Student: The target is ferrous iron transport protein A from Piscirickettsiaceae: MNANDKLQQIPVSDLCALDQCPVGSECEICQINGDAAERLRLLNLGFHRKSNVKLLQVRNNNYIVCVDGSRFALSKDMANKLAVQMKKRA

The starting nanobody, numbered sequentially, is: EVQLQASGGGLVQAGGSLRLSCAASRSISNFKSSGWYRQAPGKQRELVASIFKGDATIYPDSVKGRFAISRDNAENTVYLQMNSLKPEDTAVYYCNTVTETGREFWGQGTQVTVSS

Modelled complex:
Amino acid sequence: MNANDKLQQIPVSDLCALDQCPVGSECEICQINGDAAERLRLLNLGFHRKSNVKLLQVRNNNYIVCVDGSRFALSKDMANKLAVQMKKRA
Amino acid sequence: EVQLQASGGGLVQAGGSLRLSCAASRSISNFKSSGWYRQAPGKQRELVASIFKGDATIYPDSVKGRFAISRDNAENTVYLQMNSLKPEDTAVYYCNTVTETGREFWGQGTQVTVSS
């Protein structure tokens, strides 16, 4: 099953842009948007398709996220470039 | 309750363009998402494009770079611009919305036929 097949299986209600997710959300990146420079910047920080990302805190439009054990501050614009599937809490 | 009216389909030659419209009966600016799906005969319905609150979008690879979803909140309308159309894009296209509470509403389909 390729990446497009998995996208077709995600319930519409689980898709969100990262900047619109509730604080505490754990998400999987489905698509990285933006122009080539914006996408490269996110890739260089470690954000890629299928990465697990947790939204830890939002402060003054800075989105503090955790990916692979590392924390980053993303602007609202950059967080908006991350289309994610929200995961249910256990 | 939300009623959705999809329009703009038709017959077009390969390489051509079409713009679909999905008019909502009330404001959709605070909805979680709006989107376009398509279904060809004998195939399952598939996502073509979604636009989320905050204007982030998602596209499957099959249409990325060719299709663009947009929203006009003043007109309560969601659009799908389809460029570089191919015969395999032939399908009935449906729009939907997902409210803040997770309720889904669907429009009736509009036929898109792309001739080779």

Nothing here is measured; every structure and effect on binding is a model's prediction.

Do G54->N and V98->I make the nanobody bind better?

Tutor: No, predicted binding is worse, with no reliable pose. In the starting design, G54 in CDR2 grazes target N80, and V98 in CDR3 rests on target V12. Both mutations add bulk, but either could be responsible.

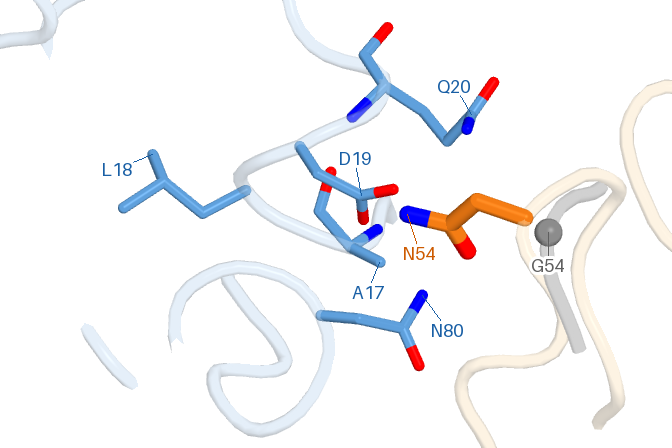
G54->N near target Q20 and N80, with old side chains gray, new ones orange and target residues blue throughout. Each close-up shows one of several predicted models, with close polar atoms joined by dashes; the description keeps to bonds found in a majority of the models.

Student: Should I expect Y59->T to leave binding intact, or change it?

Tutor: Change it, for the worse: the model cannot place the binder confidently. Y59 in CDR2 hydrogen-bonds to target Q31 through its backbone, which threonine could also do, so that contact doesn't explain the loss.

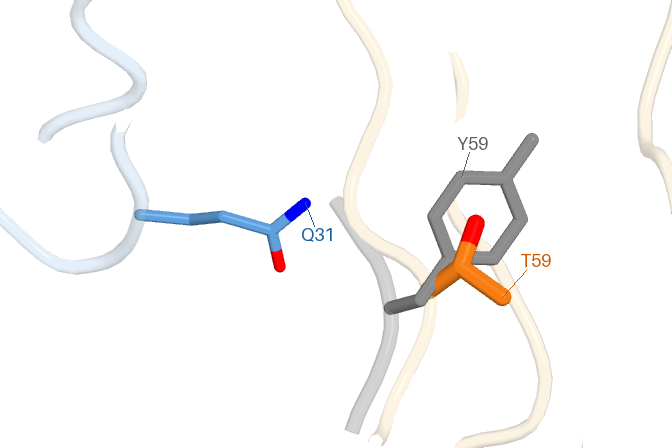
Y59->T beside target Q31.

Student: Is I58->E with Y59->H predicted to improve on the current lead?

Tutor: No, it is a step backward, without a dependable pose. Besides changing Y59, it replaces a CDR2 isoleucine lying against target L7 and Q31. Burying a charge beside leucine may be costly.

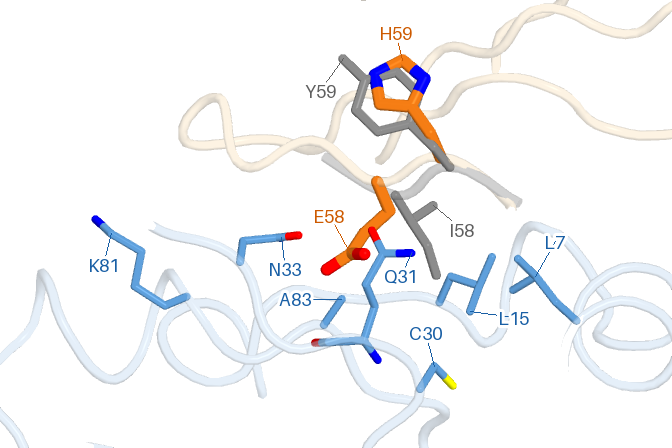
I58->E and Y59->H near target L7, L15 and Q31.

Student: Would F52->I with A56->T improve, impair or maintain binding?

Tutor: Likely impair it, and the pose becomes uncertain. In CDR2, F52 covers target L15 and C16, while A56 brushes A17 and N80. Isoleucine may not replace the ring's broad surface, or threonine may crowd its neighbors.

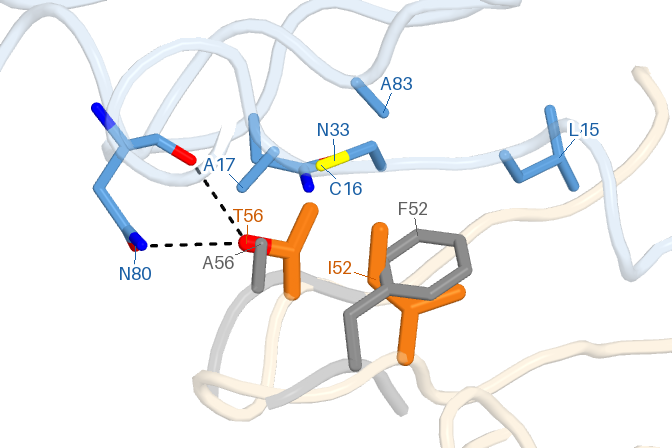
F52->I and A56->T near target L15, C16, A17 and N80.

Student: What's the effect of F52->N, D55->S and I58->Y?

Tutor: Negative, by prediction, with no convincing placement. Asparagine removes the ring from target L15 and C16, tyrosine adds bulk by target L7, and serine changes a marginal contact with target N80. Their effects can't be separated.

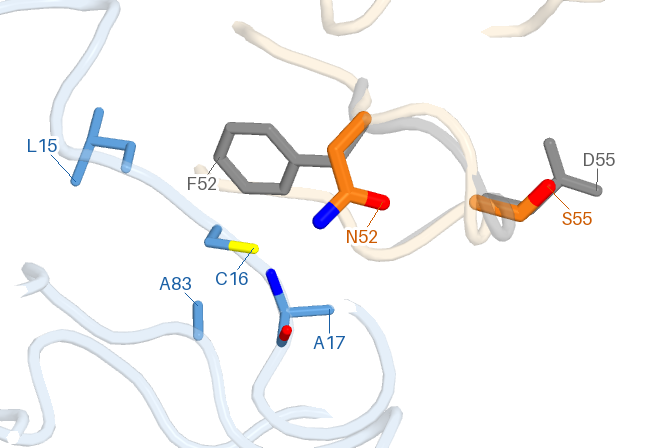
F52->N and D55->S, with target L15, C16 and A17.

Student: Do K53->Q, A56->V and T57->Y help?

Tutor: No, modelled binding is worse and no clear pose emerges. Binder K53 only skims target Q20, A56 lies near target N80, and T57 bonds to target N33 through its backbone. The larger residues at 56 and 57 might crowd this stretch of CDR2.

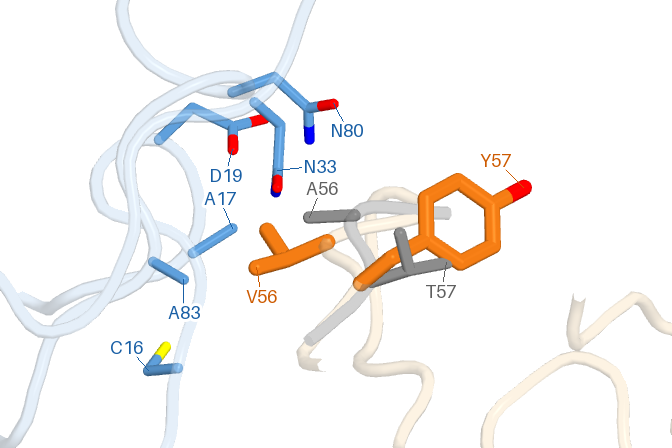
A56->V and T57->Y near target A17, N33 and N80.

Student: Should I expect K32->R, T57->I and E100->K to change binding?

Tutor: Yes, greatly for the better in the prediction, and this becomes the current lead. K32 in CDR1 has no stable contact, whereas arginine hydrogen-bonds to the backbone of target S13 and lies against C16. Binder I57 keeps the backbone bond to target N33, and position 100 in CDR3 makes no lasting contact either way.

In the framework, Y37 gains hydrogen bonds to the backbone of target I10 and V12, and E46 gains one to target Q8, while L47 loses a backbone bond to Q8. Arginine's long reach and multiple donors make it a plausible cause, but no design isolates it.

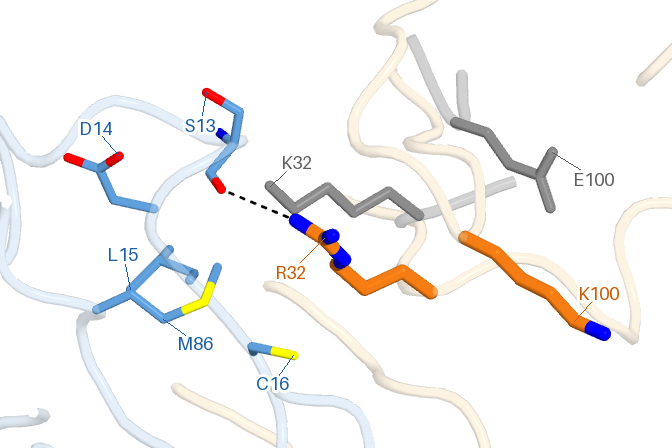
K32->R and E100->K, with target S13 and C16.

Student: Is R32->A with S50->D and G54->K an improvement?

Tutor: No, a large predicted step backward, with no reliable pose. Alanine cannot make arginine's bond to target S13. Aspartate also brings charge to where binder S50 grazes target L15, and lysine adds bulk near target N80.

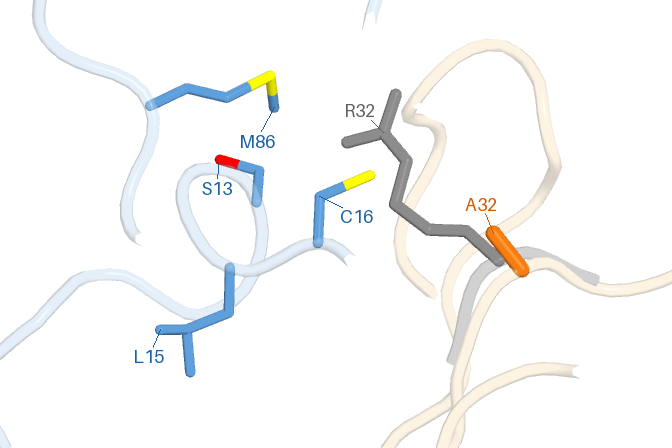
R32->A near target S13 and C16.

Student: What is your estimate for F52->Y with G54->P?

Tutor: It likely impairs binding severely, leaving the placement uncertain. Binder F52 now contacts target L15, C16 and A17, a mostly nonpolar patch that may not welcome a hydroxyl. Proline could also distort the loop at 54.

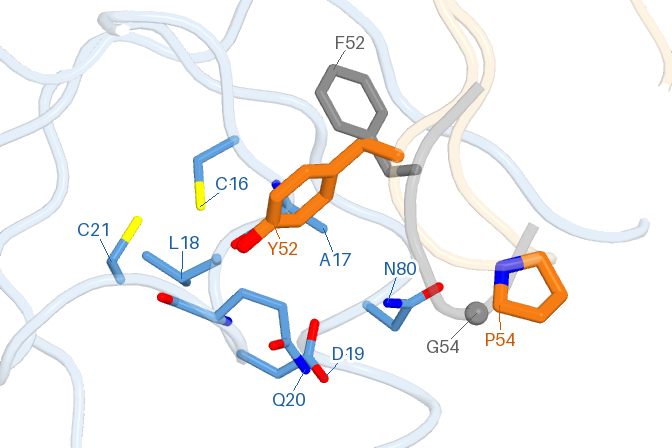
F52->Y and G54->P near target C16, A17 and N80.

Student: What's the effect of D55->G with I57->T?

Tutor: Positive, the model says, so both carry forward in the current lead. Binder position 55 still just brushes target N80, and the restored T57 keeps the backbone bond to target N33. These contacts don't explain the gain; glycine may let CDR2 turn more easily.

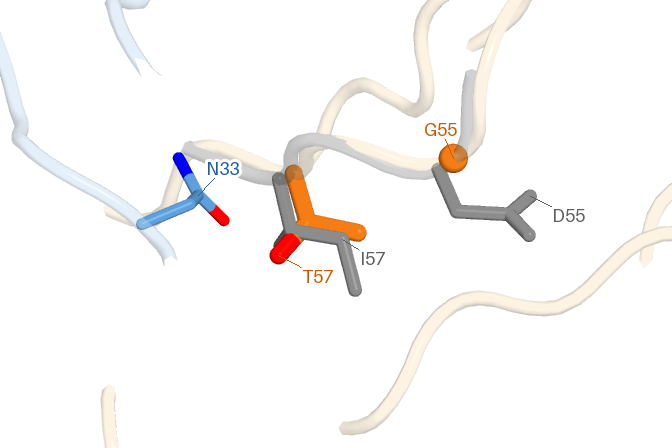
I57->T and D55->G, with target N33.

Student: Does G54->E make it bind better?

Tutor: No, predicted binding falls sharply and the pose is unresolved. Binder G54 hardly touches target N80, yet every design replacing it fares worse. This lone mutation suggests the loop needs glycine's small size or backbone freedom.

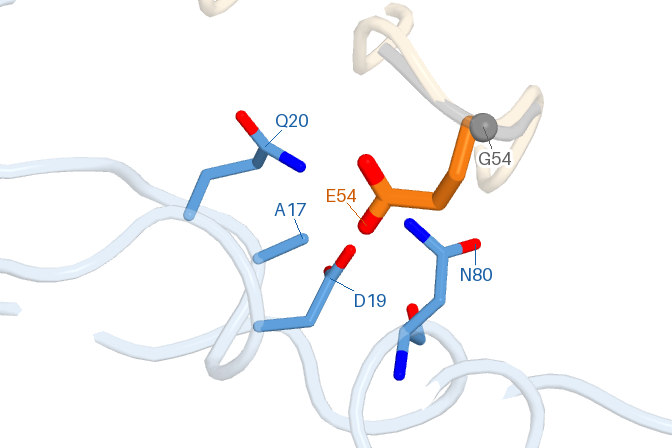
G54->E near target D19, Q20 and N80.

Student: Should I expect V98->I alone to leave binding intact?

Tutor: No, expect a large change for the worse. Isoleucine still rests on target V12, but binder Y37 loses its bonds to the backbone of target I10 and V12, and binder L47's bonding to target Q8 rearranges. One extra carbon may nudge the target out of position.

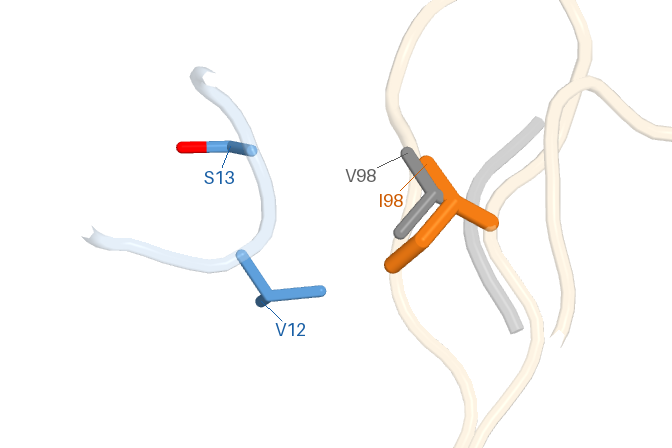
V98->I beside target V12 and S13.

Student: Do F52->Y, I58->M and G102->R improve on the current lead?

Tutor: No, they are a major predicted setback, with no trustworthy pose. Binder F52 and I58 both now reach target A83, so two mutations alter adjoining nonpolar contacts. The third puts a long, charged side chain where CDR3 skims target S13. None can be blamed alone.

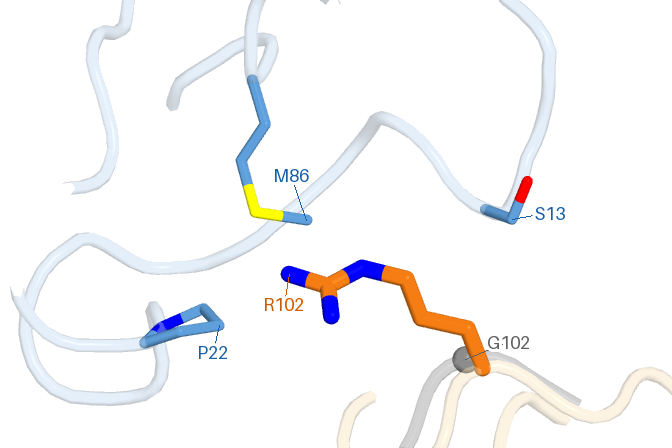
G102->R near target S13, P22 and M86.

Student: Would N96->R improve, impair or maintain binding?

Tutor: Likely impair it badly; the model finds no settled arrangement. N96 in CDR3 lightly touches target V12, and a bulky, charged arginine probably fits poorly beside that nonpolar residue.

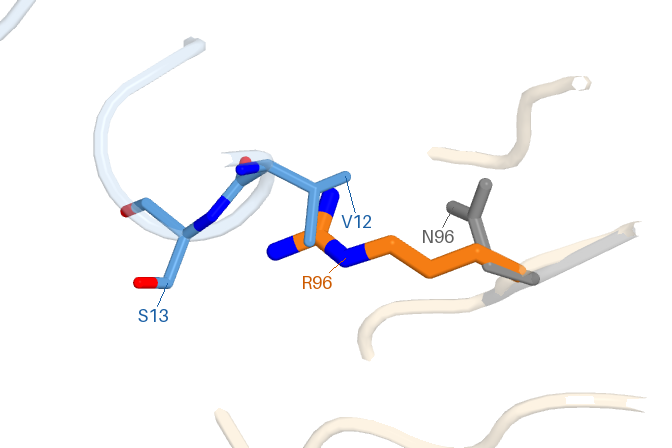
N96->R near target V12 and S13.

Student: And the effect of V98->L?

Tutor: Negative, as modelled. Leucine keeps the contact with target V12, but binder E104 loses its hydrogen bond and packing with target S13, and binder W106 leaves V12. Like isoleucine, it seems too large to let the neighboring contacts form.

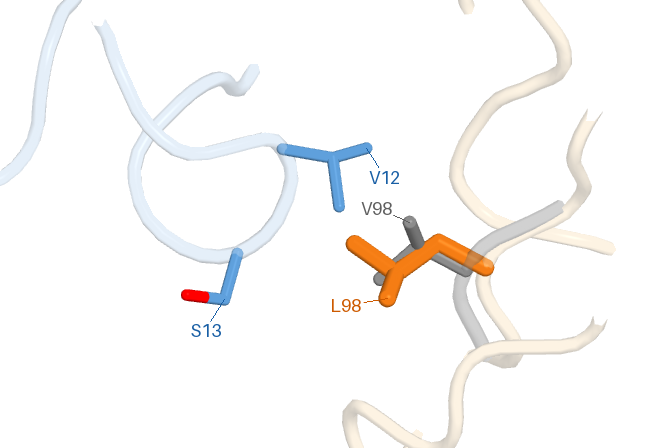
V98->L beside target V12 and S13.

Student: Do A56->S, Y59->R and N96->D strengthen binding?

Tutor: No, predicted binding is much worse, with no dependable pose. Binder A56 now nestles against target N33 and N80, Y59 bonds to target Q31, and N96 borders target V12. Either new charge, or serine's hydroxyl, could upset the fit.

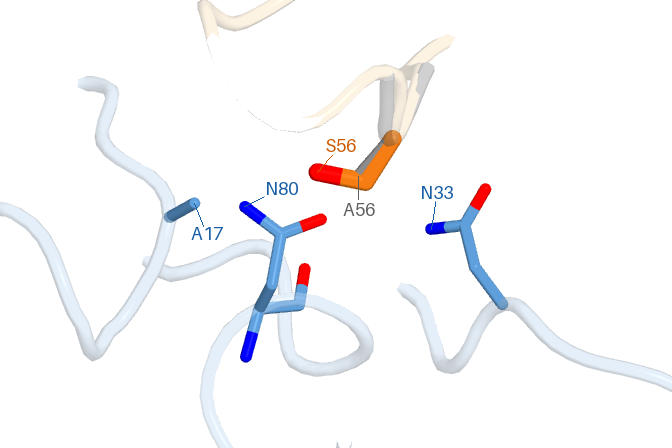
A56->S near target A17, N33 and N80.

Student: Should I expect Y59->F with G102->L to change binding?

Tutor: Yes, expect it to be far worse. Binder F59 keeps the backbone bond to target Q31, and L102 grazes target S13 as glycine does. Binder E104 loses its packing on S13, but that alone hardly explains so large a drop.

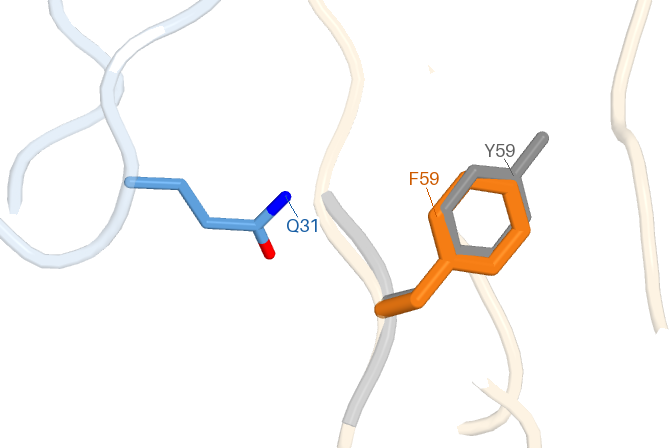
Y59->F beside target Q31.

Student: Is I58->L predicted to be an improvement?

Tutor: Yes, and it becomes the current lead. Leucine retains isoleucine's contacts with target L7, Q31 and A83 and adds L15 and C30. Binder T57 gains a backbone bond to target Q31, and binder D61 forms a salt bridge with target R49. Leucine is the same size but branches farther from the backbone, which apparently suits this hydrophobic patch.

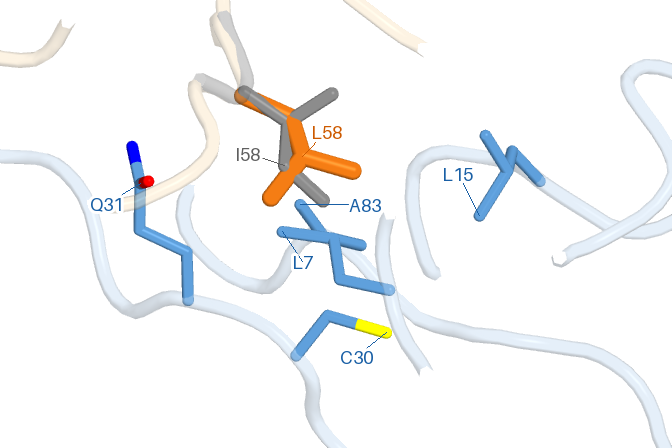
I58->L among target L7, L15, C30, Q31 and A83.

Student: What is your estimate for T57->L?

Tutor: It likely maintains binding, so the current lead keeps threonine. Leucine preserves the backbone bonds to target Q31 and N33, though threonine's side-chain bond to N33 goes, as does binder A56's packing there. The backbone seems to matter most at 57.

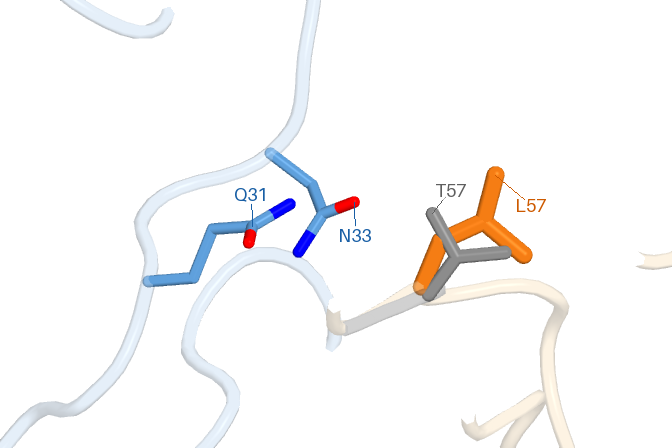
T57->L beside target Q31 and N33.

Student: Which design is best overall?

Tutor: The one carrying K32->R, D55->G, I58->L and E100->K. It has a confidently modelled interface and is predicted to bind far better than the start: EVQLQASGGGLVQAGGSLRLSCAASRSISNFRSSGWYRQAPGKQRELVASIFKGGATLYPDSVKGRFAISRDNAENTVYLQMNSLKPEDTAVYYCNTVTKTGREFWGQGTQVTVSS

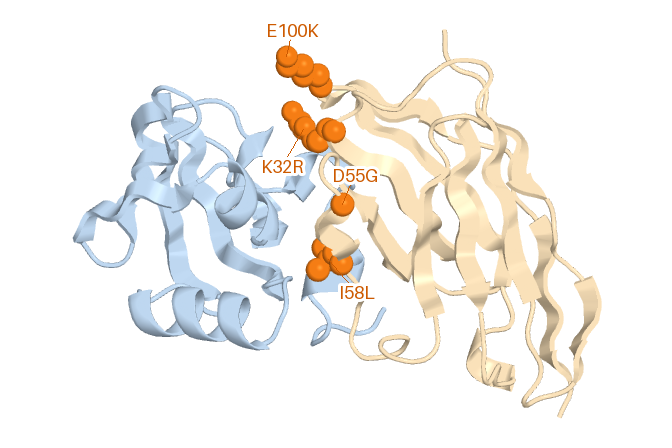
The final complex, with the target pale blue, the binder pale orange and side chains differing from the start as orange spheres.

Student: What does this target want from a binder?

Tutor: The predictions favor nonpolar CDR2 side chains on the patch around target L15 and A83: leucine at 58 and, less certainly, phenylalanine at 52. Alongside them, the backbone of binder 57 and 59 bonds to target Q31 and N33. Position 57 tolerates leucine, while every design replacing Y59 fares worse.

Around target V12 and S13, they favor a compact valine at 98, with binder Y37, E104 and W106 closing in, and probably arginine at 32 to reach the target backbone. The framework contributes too, with E46, L47 and S62 holding target Q8, and D61 pairing with target R49.

They disfavor replacing binder G54, enlarging V98 or putting arginine at 96. Keeping 55, 56 and 102 small also looks safer, though that evidence comes only from combined mutations.